The target was the DUF2478 domain-containing protein from Sandaracinus amylolyticus.

Target sequence: MNDVNFEVLEKGFGIALWRNVVIQMSLSDPNEARMRATRQAGRKLMTQTRGPIGAVIVVGPKCPVPDAVAREHAVGFLSDMRERARGVCLVFEGDGFLAAASRLAMVGMISAARFPFEYKIARYDSEADVFLRQHLDAWSAGELVSAINRLRVRIPVDS

Starting minibinder sequence: SAFKEAEKELKELGKDKNNEEYRRFWKVYRIAAEAAEKGFFNEEQKEKLLQIVKEFIEYLKKQQK

All structures and binding changes described here were computed by a model, not measured.

## Round 1: F25I

The mutation F25I, in the binder's second helix, greatly reduced predicted binding. Phe25 had rested against the target's Phe97 and Ala101. Isoleucine kept Phe97 but traded Ala101 for Leu98, while the binder's Arg24 and Lys48 lost their packing with target Leu98 and Leu104, respectively. A short, branched side chain probably could not replace the broad ring. The starting design remained the parent sequence.

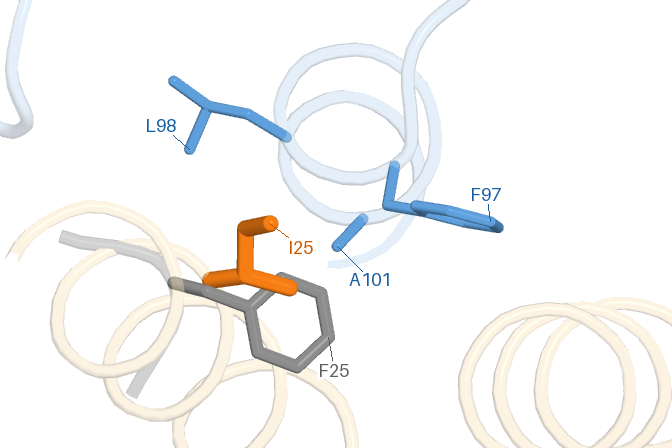
F25I beside target Phe97, Leu98 and Ala101, with the old side chain in gray, the new one in orange and target residues in blue. These views use one predicted model apiece and draw its polar contacts as dashes; the text follows the consensus of the predictions, so the two can differ.

## Round 2: V28T/K48E

With V28T/K48E, computed binding went up. In the second helix, Thr28 kept valine's contacts with target Leu98, Ala101 and Ser102 but let go of Val65. In the third, Glu48 lay against target Leu104, as lysine had. These contacts did not explain the gain, and neither mutation was tested alone. Both entered the parent sequence.

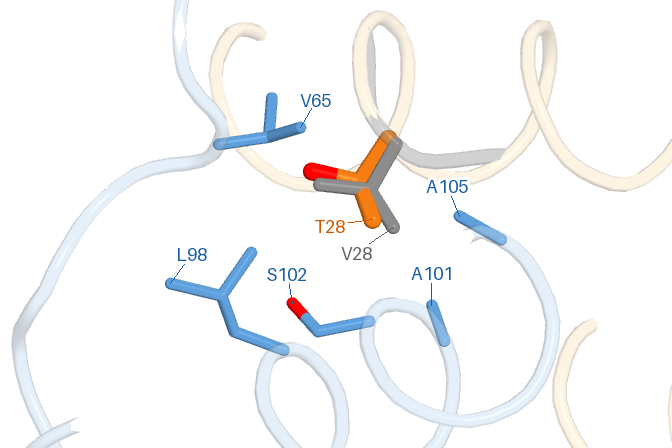
V28T among target Val65, Leu98, Ala101 and Ser102.

## Round 3: K27Q/T28V/Y29L

The K27Q/T28V/Y29L variant was predicted to bind worse. Val28 regained target Val65, which Gln27 now only grazed, and Leu29 lost tyrosine's faint contact with target Ala101. Elsewhere, the binder's Gln45 and Ile52 gained contacts while Ile31, Ala32 and Phe41 lost some. No single mutation could be blamed, and none was kept.

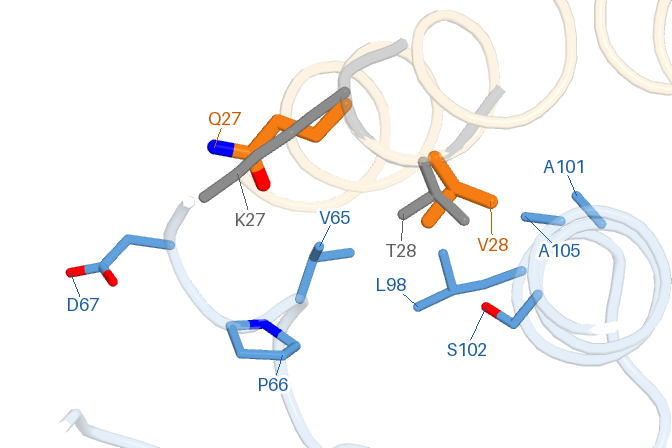
T28V and K27Q near target Val65, Leu98, Ala101 and Ser102.

## Round 4: F40W/E55Q/F56R

By the model, F40W/E55Q/F56R was far less likely to bind. In the parent sequence, the loop residue Phe40 touched target Ala112, while Glu55 and Phe56 met target Phe97. The variant could not be placed reliably, so its contacts were unknown. Putting a charged arginine where two aromatic residues had met was one plausible cause, though the other mutations may have contributed.

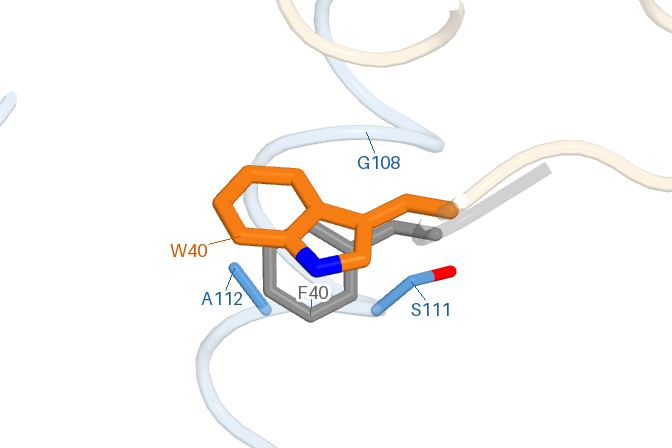
F40W with target Gly108, Ser111 and Ala112.

## Round 5: F40Y/E48D

Predicted binding was essentially unchanged by F40Y/E48D. Tyr40 sat on target Ala112 just as phenylalanine had, suggesting room for a hydroxyl group. The shorter Asp48 hardly reached target Leu104, but the binder's Ile52 picked up that residue, perhaps compensating. The parent sequence stayed as it was.

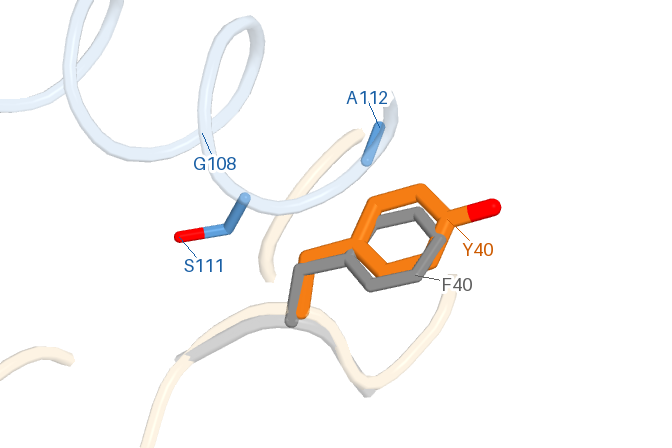
F40Y next to target Gly108, Ser111 and Ala112.

## Round 6: F25L

F25L was predicted to weaken binding sharply. Like isoleucine before it, Leu25 touched target Phe97 and Leu98 but not Ala101, and the binder's Arg24 lost target Leu98. New contacts from binder Gln45 and Ile52 did not make up the difference. Hydrophobic character alone seemed insufficient at this position, and Phe25 stayed.

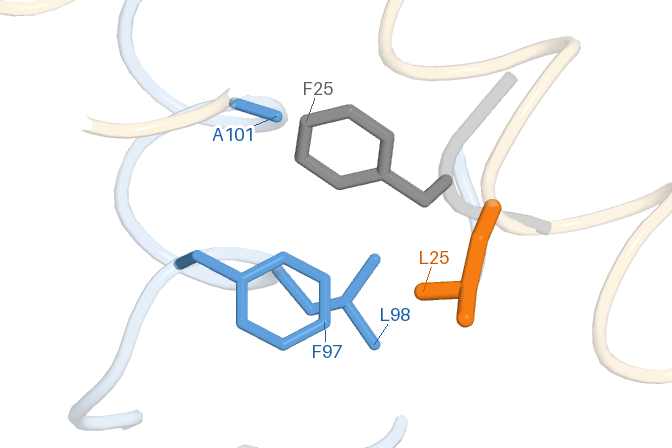
F25L beside target Phe97, Leu98 and Ala101.

## Round 7: I31F

Computed binding went down with I31F. From the second helix, Ile31 had contacted target Val65, Arg71 and Ala105; phenylalanine kept them all and added Met109. The contacts therefore did not account for the loss, although a rigid ring may have fitted less comfortably than isoleucine. The mutation was dropped.

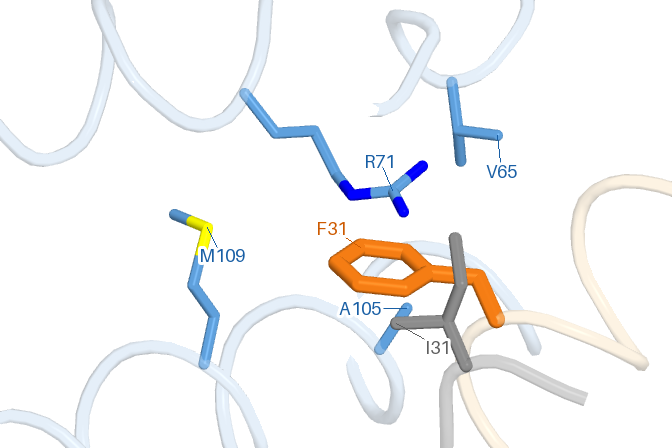
I31F among target Val65, Arg71, Ala105 and Met109.

## Round 8: I31W/E48L

The pair I31W/E48L reduced predicted binding. Trp31 added target Pro66 and Met109 to isoleucine's contacts, and Leu48 stayed on target Leu104. However, the binder's Phe25 lost target Ala101, and its Phe41 lost target Val107. Together with the previous round, this suggested that position 31 disfavored large rings, though Leu48 could have shared the blame. Neither was kept.

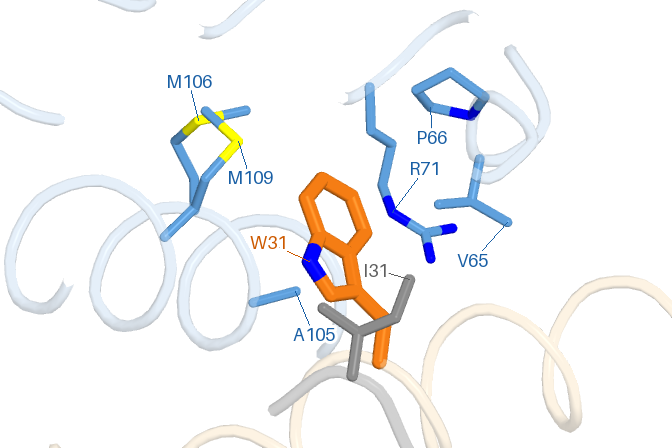
I31W with target Val65, Pro66, Arg71, Ala105 and Met109.

## Round 9: F41W

F41W made the design much less likely to bind, according to the model. Phe41, in the loop between the binder's second and third helices, had lain against target Leu104, Val107 and Gly108. With tryptophan, no dependable arrangement of the complex emerged. Its double ring may have been too large to sit so near the target helix, and it was discarded.

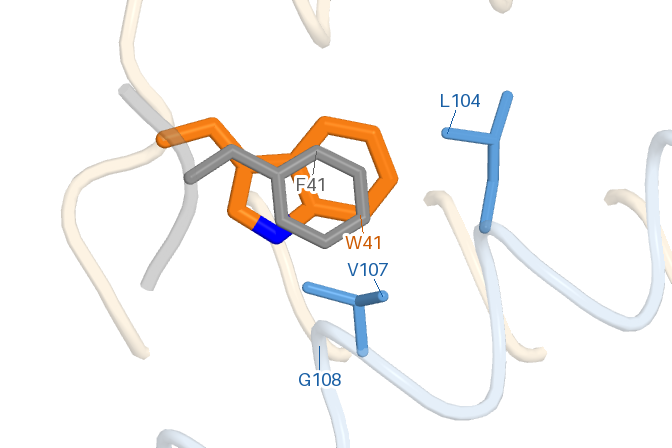
F41W with target Leu104, Val107 and Gly108.

## Round 10: F41L

F41L improved predicted binding. Leu41 retained firm contact only with target Val107, but its neighbor Phe40 now reached target Gly108 and Ser111, and the binder's Gln45 met target Leu104. The smaller side chain apparently let nearby residues settle against the target, so a position could help while touching less itself. F41L joined the parent sequence.

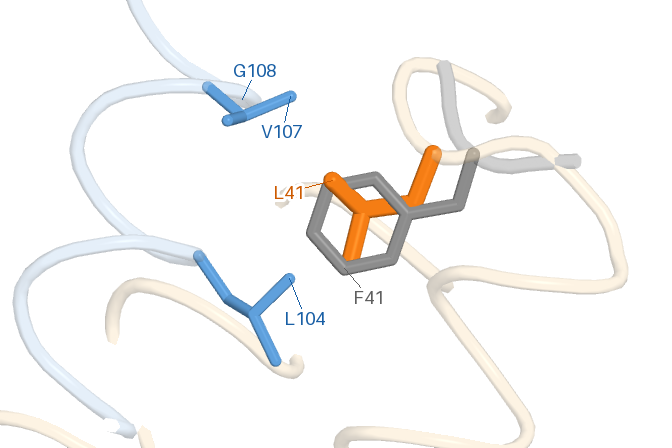
F41L beside target Leu104, Val107 and Gly108.

## Round 11: R24Q/A35G/N42S

The R24Q/A35G/N42S variant was predicted to bind better. Gln24 stayed on target Leu98 but lacked arginine's hydrogen bond to the backbone of target Lys62. Gly35 only brushed target Gly108, where alanine had packed, and position 42 had no lasting target contact before or after. The binder's Ile31 gained target Met109, while its Leu41 loosened from target Val107. These changes, mostly losses, offered no clear explanation or way to assign credit. All three mutations passed into the parent sequence.

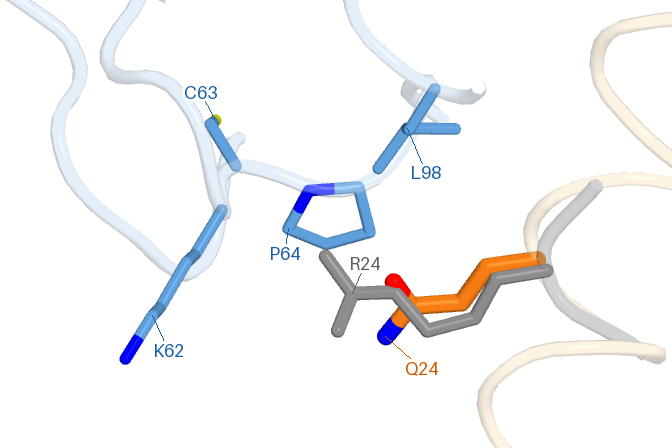
R24Q near target Lys62, Pro64 and Leu98.

## Round 12: A32L/L41I

Computed binding fell steeply with A32L/L41I. Ala32 had sat against target Leu104 and Ala105, and Leu41 had skimmed target Leu104, Val107 and Gly108. The model found no trustworthy placement for the variant. Leucine may have overfilled a space suited to alanine's methyl group, but the altered branching at position 41 could also have mattered. Both were dropped.

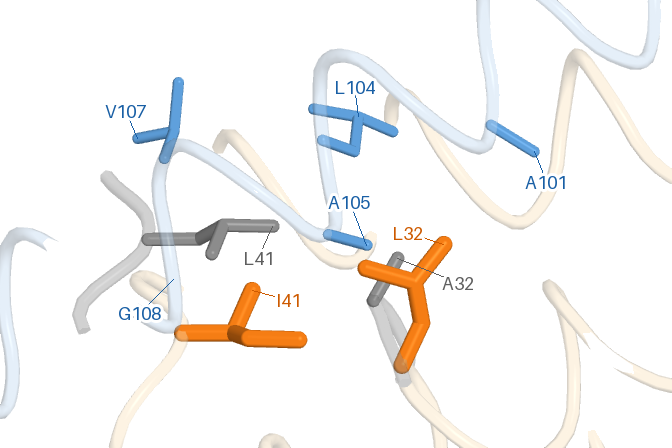
A32L and L41I with target Leu104, Ala105, Val107 and Gly108.

## Round 13: E20P/F25L

E20P/F25L was predicted to weaken binding. Neither glutamate nor proline at binder position 20 engaged the target consistently, and Leu25 kept target Phe97 while again losing Ala101. This matched the earlier losses on replacing Phe25, although proline can also disturb a helix and its effect was not isolated. The parent sequence was retained.

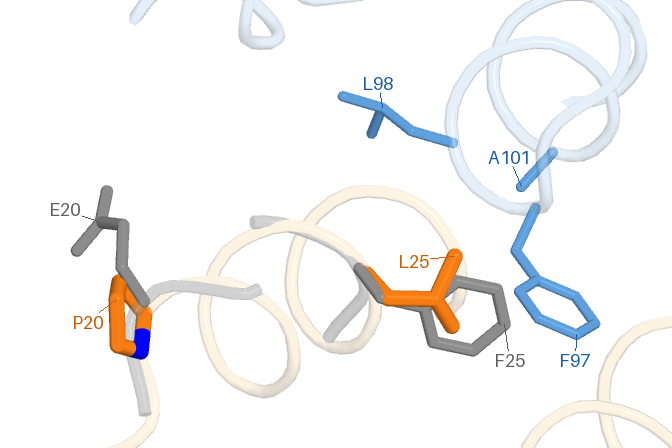
F25L and E20P, shown with target Phe97, Leu98 and Ala101.

## Round 14: F56I

With F56I, in the third helix, predicted binding was greatly reduced. Ile56 still touched target Phe97, as phenylalanine had, while the binder's Gln24 lost target Leu98. Merely reaching Phe97 was apparently not enough: the ring at position 56 probably supplied a fit, against the target or within the binder, that isoleucine could not. Phe56 stayed.

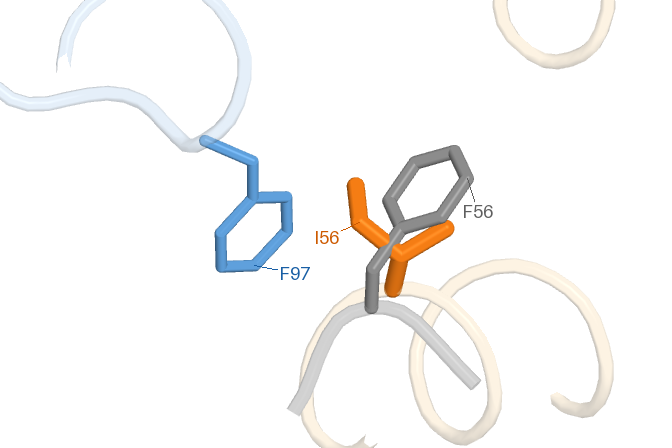
F56I next to target Phe97.

## Round 15: F40S/I52F

The model rated F40S/I52F far less likely to bind. Phe40 had covered target Gly108, Ser111 and Ala112, and Ile52 had touched target Ala100. The variant's position was too uncertain to assign contacts. Serine may have removed a useful nonpolar surface, phenylalanine may have crowded position 52, or both. Neither was carried forward.

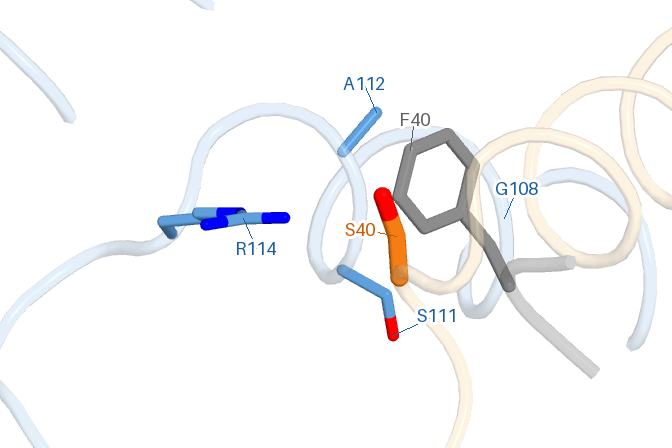
F40S with target Gly108, Ser111, Ala112 and Arg114.

## Round 16: F40T/E55Y

F40T/E55Y lowered computed binding. Thr40 formed a hydrogen bond to the backbone of target Gly108 and kept touching Gly108 and Ala112, but not Ser111. Tyr55 took glutamate's place against target Phe97. The binder's Leu41 regained target Val107, while its Gln24 and Phe25 lost target Leu98 and Ala101, respectively. A new hydrogen bond thus did not guarantee a net gain, and the pair was set aside.

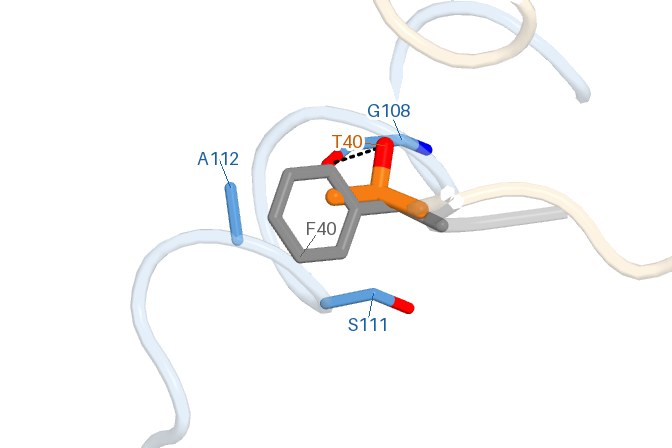
F40T beside target Gly108, Ser111 and Ala112.

## Round 17: L41S/L49W/I52L

The combination L41S/L49W/I52L was predicted to bind much worse. Ser41 lost leucine's light touch on the target. Trp49 reached target Ala101 as well as Leu104, and Leu52 spread from target Ala100 to Phe97, Ala101 and Leu104. The binder also shifted: its Thr28 exchanged target Leu98 and Ser102 for Val65, and its Phe40 lost target Ser111. Added bulk on the third helix may have pushed the other contacts out of place. The parent sequence stood.

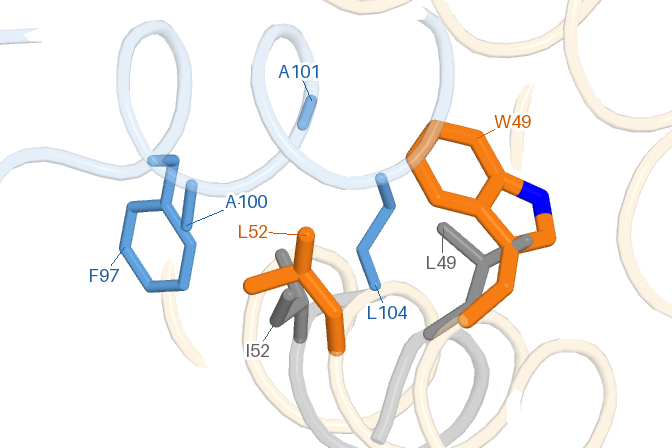
I52L and L49W near target Phe97, Ala100, Ala101 and Leu104.

## Round 18: Y59K

Y59K left predicted binding about the same. Lys59 lay against target Phe97 as tyrosine had, presumably through the hydrocarbon part of its side chain, and the binder's Gln24 lost target Leu98. A ring therefore seemed dispensable at position 59, but the parent sequence kept tyrosine.

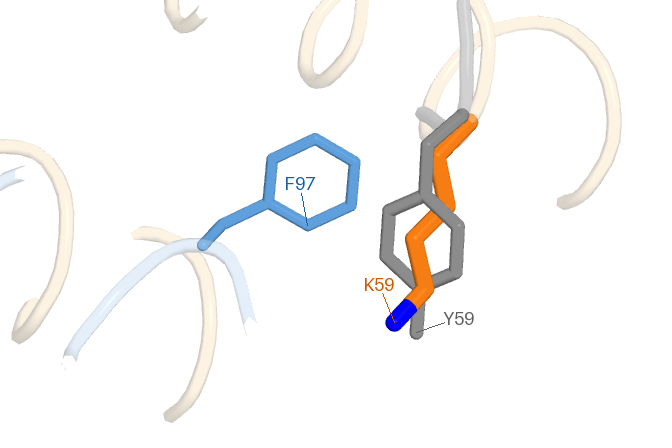
Y59K beside target Phe97.

## Round 19: F25Y/Y59F

With F25Y/Y59F, computed binding dropped a long way. Both new rings still met target Phe97, but Tyr25 lost target Ala101 and the binder's Gln24 lost target Leu98. Because position 59 had tolerated lysine, the added hydroxyl at position 25 was the likelier cause, although this round did not separate the two. Neither was adopted.

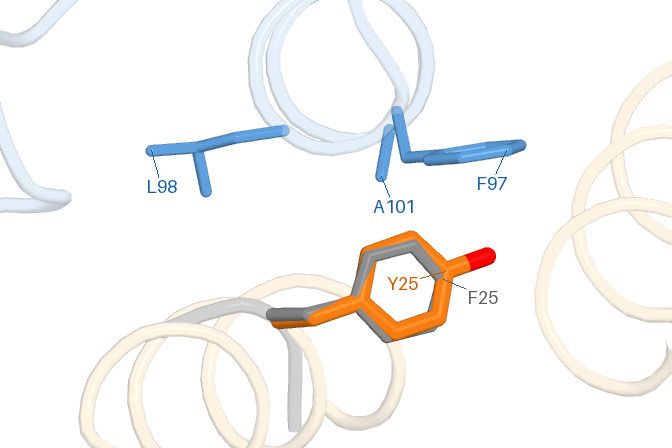
F25Y with target Phe97, Leu98 and Ala101.

## The resulting design

The best design overall came from round 11 and carried R24Q/V28T/A35G/F41L/N42S/K48E. It was predicted to bind far better than the starting sequence, with a confidently modelled interface.

Final sequence: SAFKEAEKELKELGKDKNNEEYRQFWKTYRIAAEGAEKGFLSEEQKEELLQIVKEFIEYLKKQQK

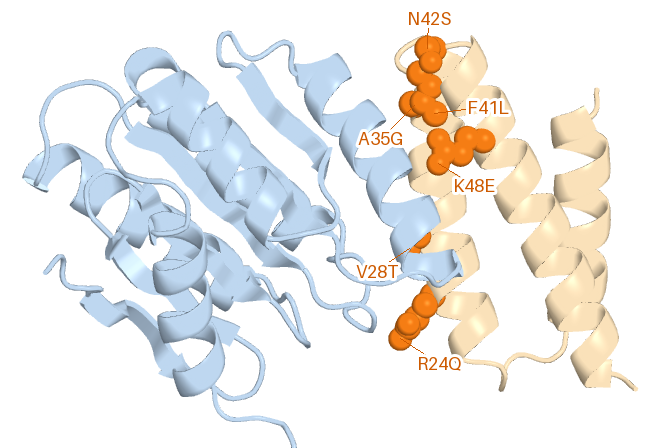
The final complex, with the target in pale blue, the binder in pale orange and side chains that differ from the start as orange spheres.

The predictions favored a largely nonpolar binder face along the target's helical stretch from Phe97 to Ala112. The clearest preferences were for phenylalanine at binder positions 25 and 56, both against target Phe97. Every variant replacing Phe25 also lost that position's contact with target Ala101. Along the binder's second helix, the favored design had small Thr28 and Ala32, with medium-sized Ile31 reaching target Val65, Arg71, Ala105 and Met109. On its third helix, Gln45, Glu48 and Leu49 gathered around target Leu104, and Ile52 met target Ala100.

In the binder's loop, the model favored phenylalanine, or possibly tyrosine, at position 40 and leucine over larger rings at 41. Changes to avoid included aliphatic replacements at 25, isoleucine at 56 and aromatic side chains at 31. Less certainly, since they came with other mutations, the predictions also argued against tyrosine at 25, arginine at 56, small polar residues at 40, and extra bulk at 32, 49 or 52.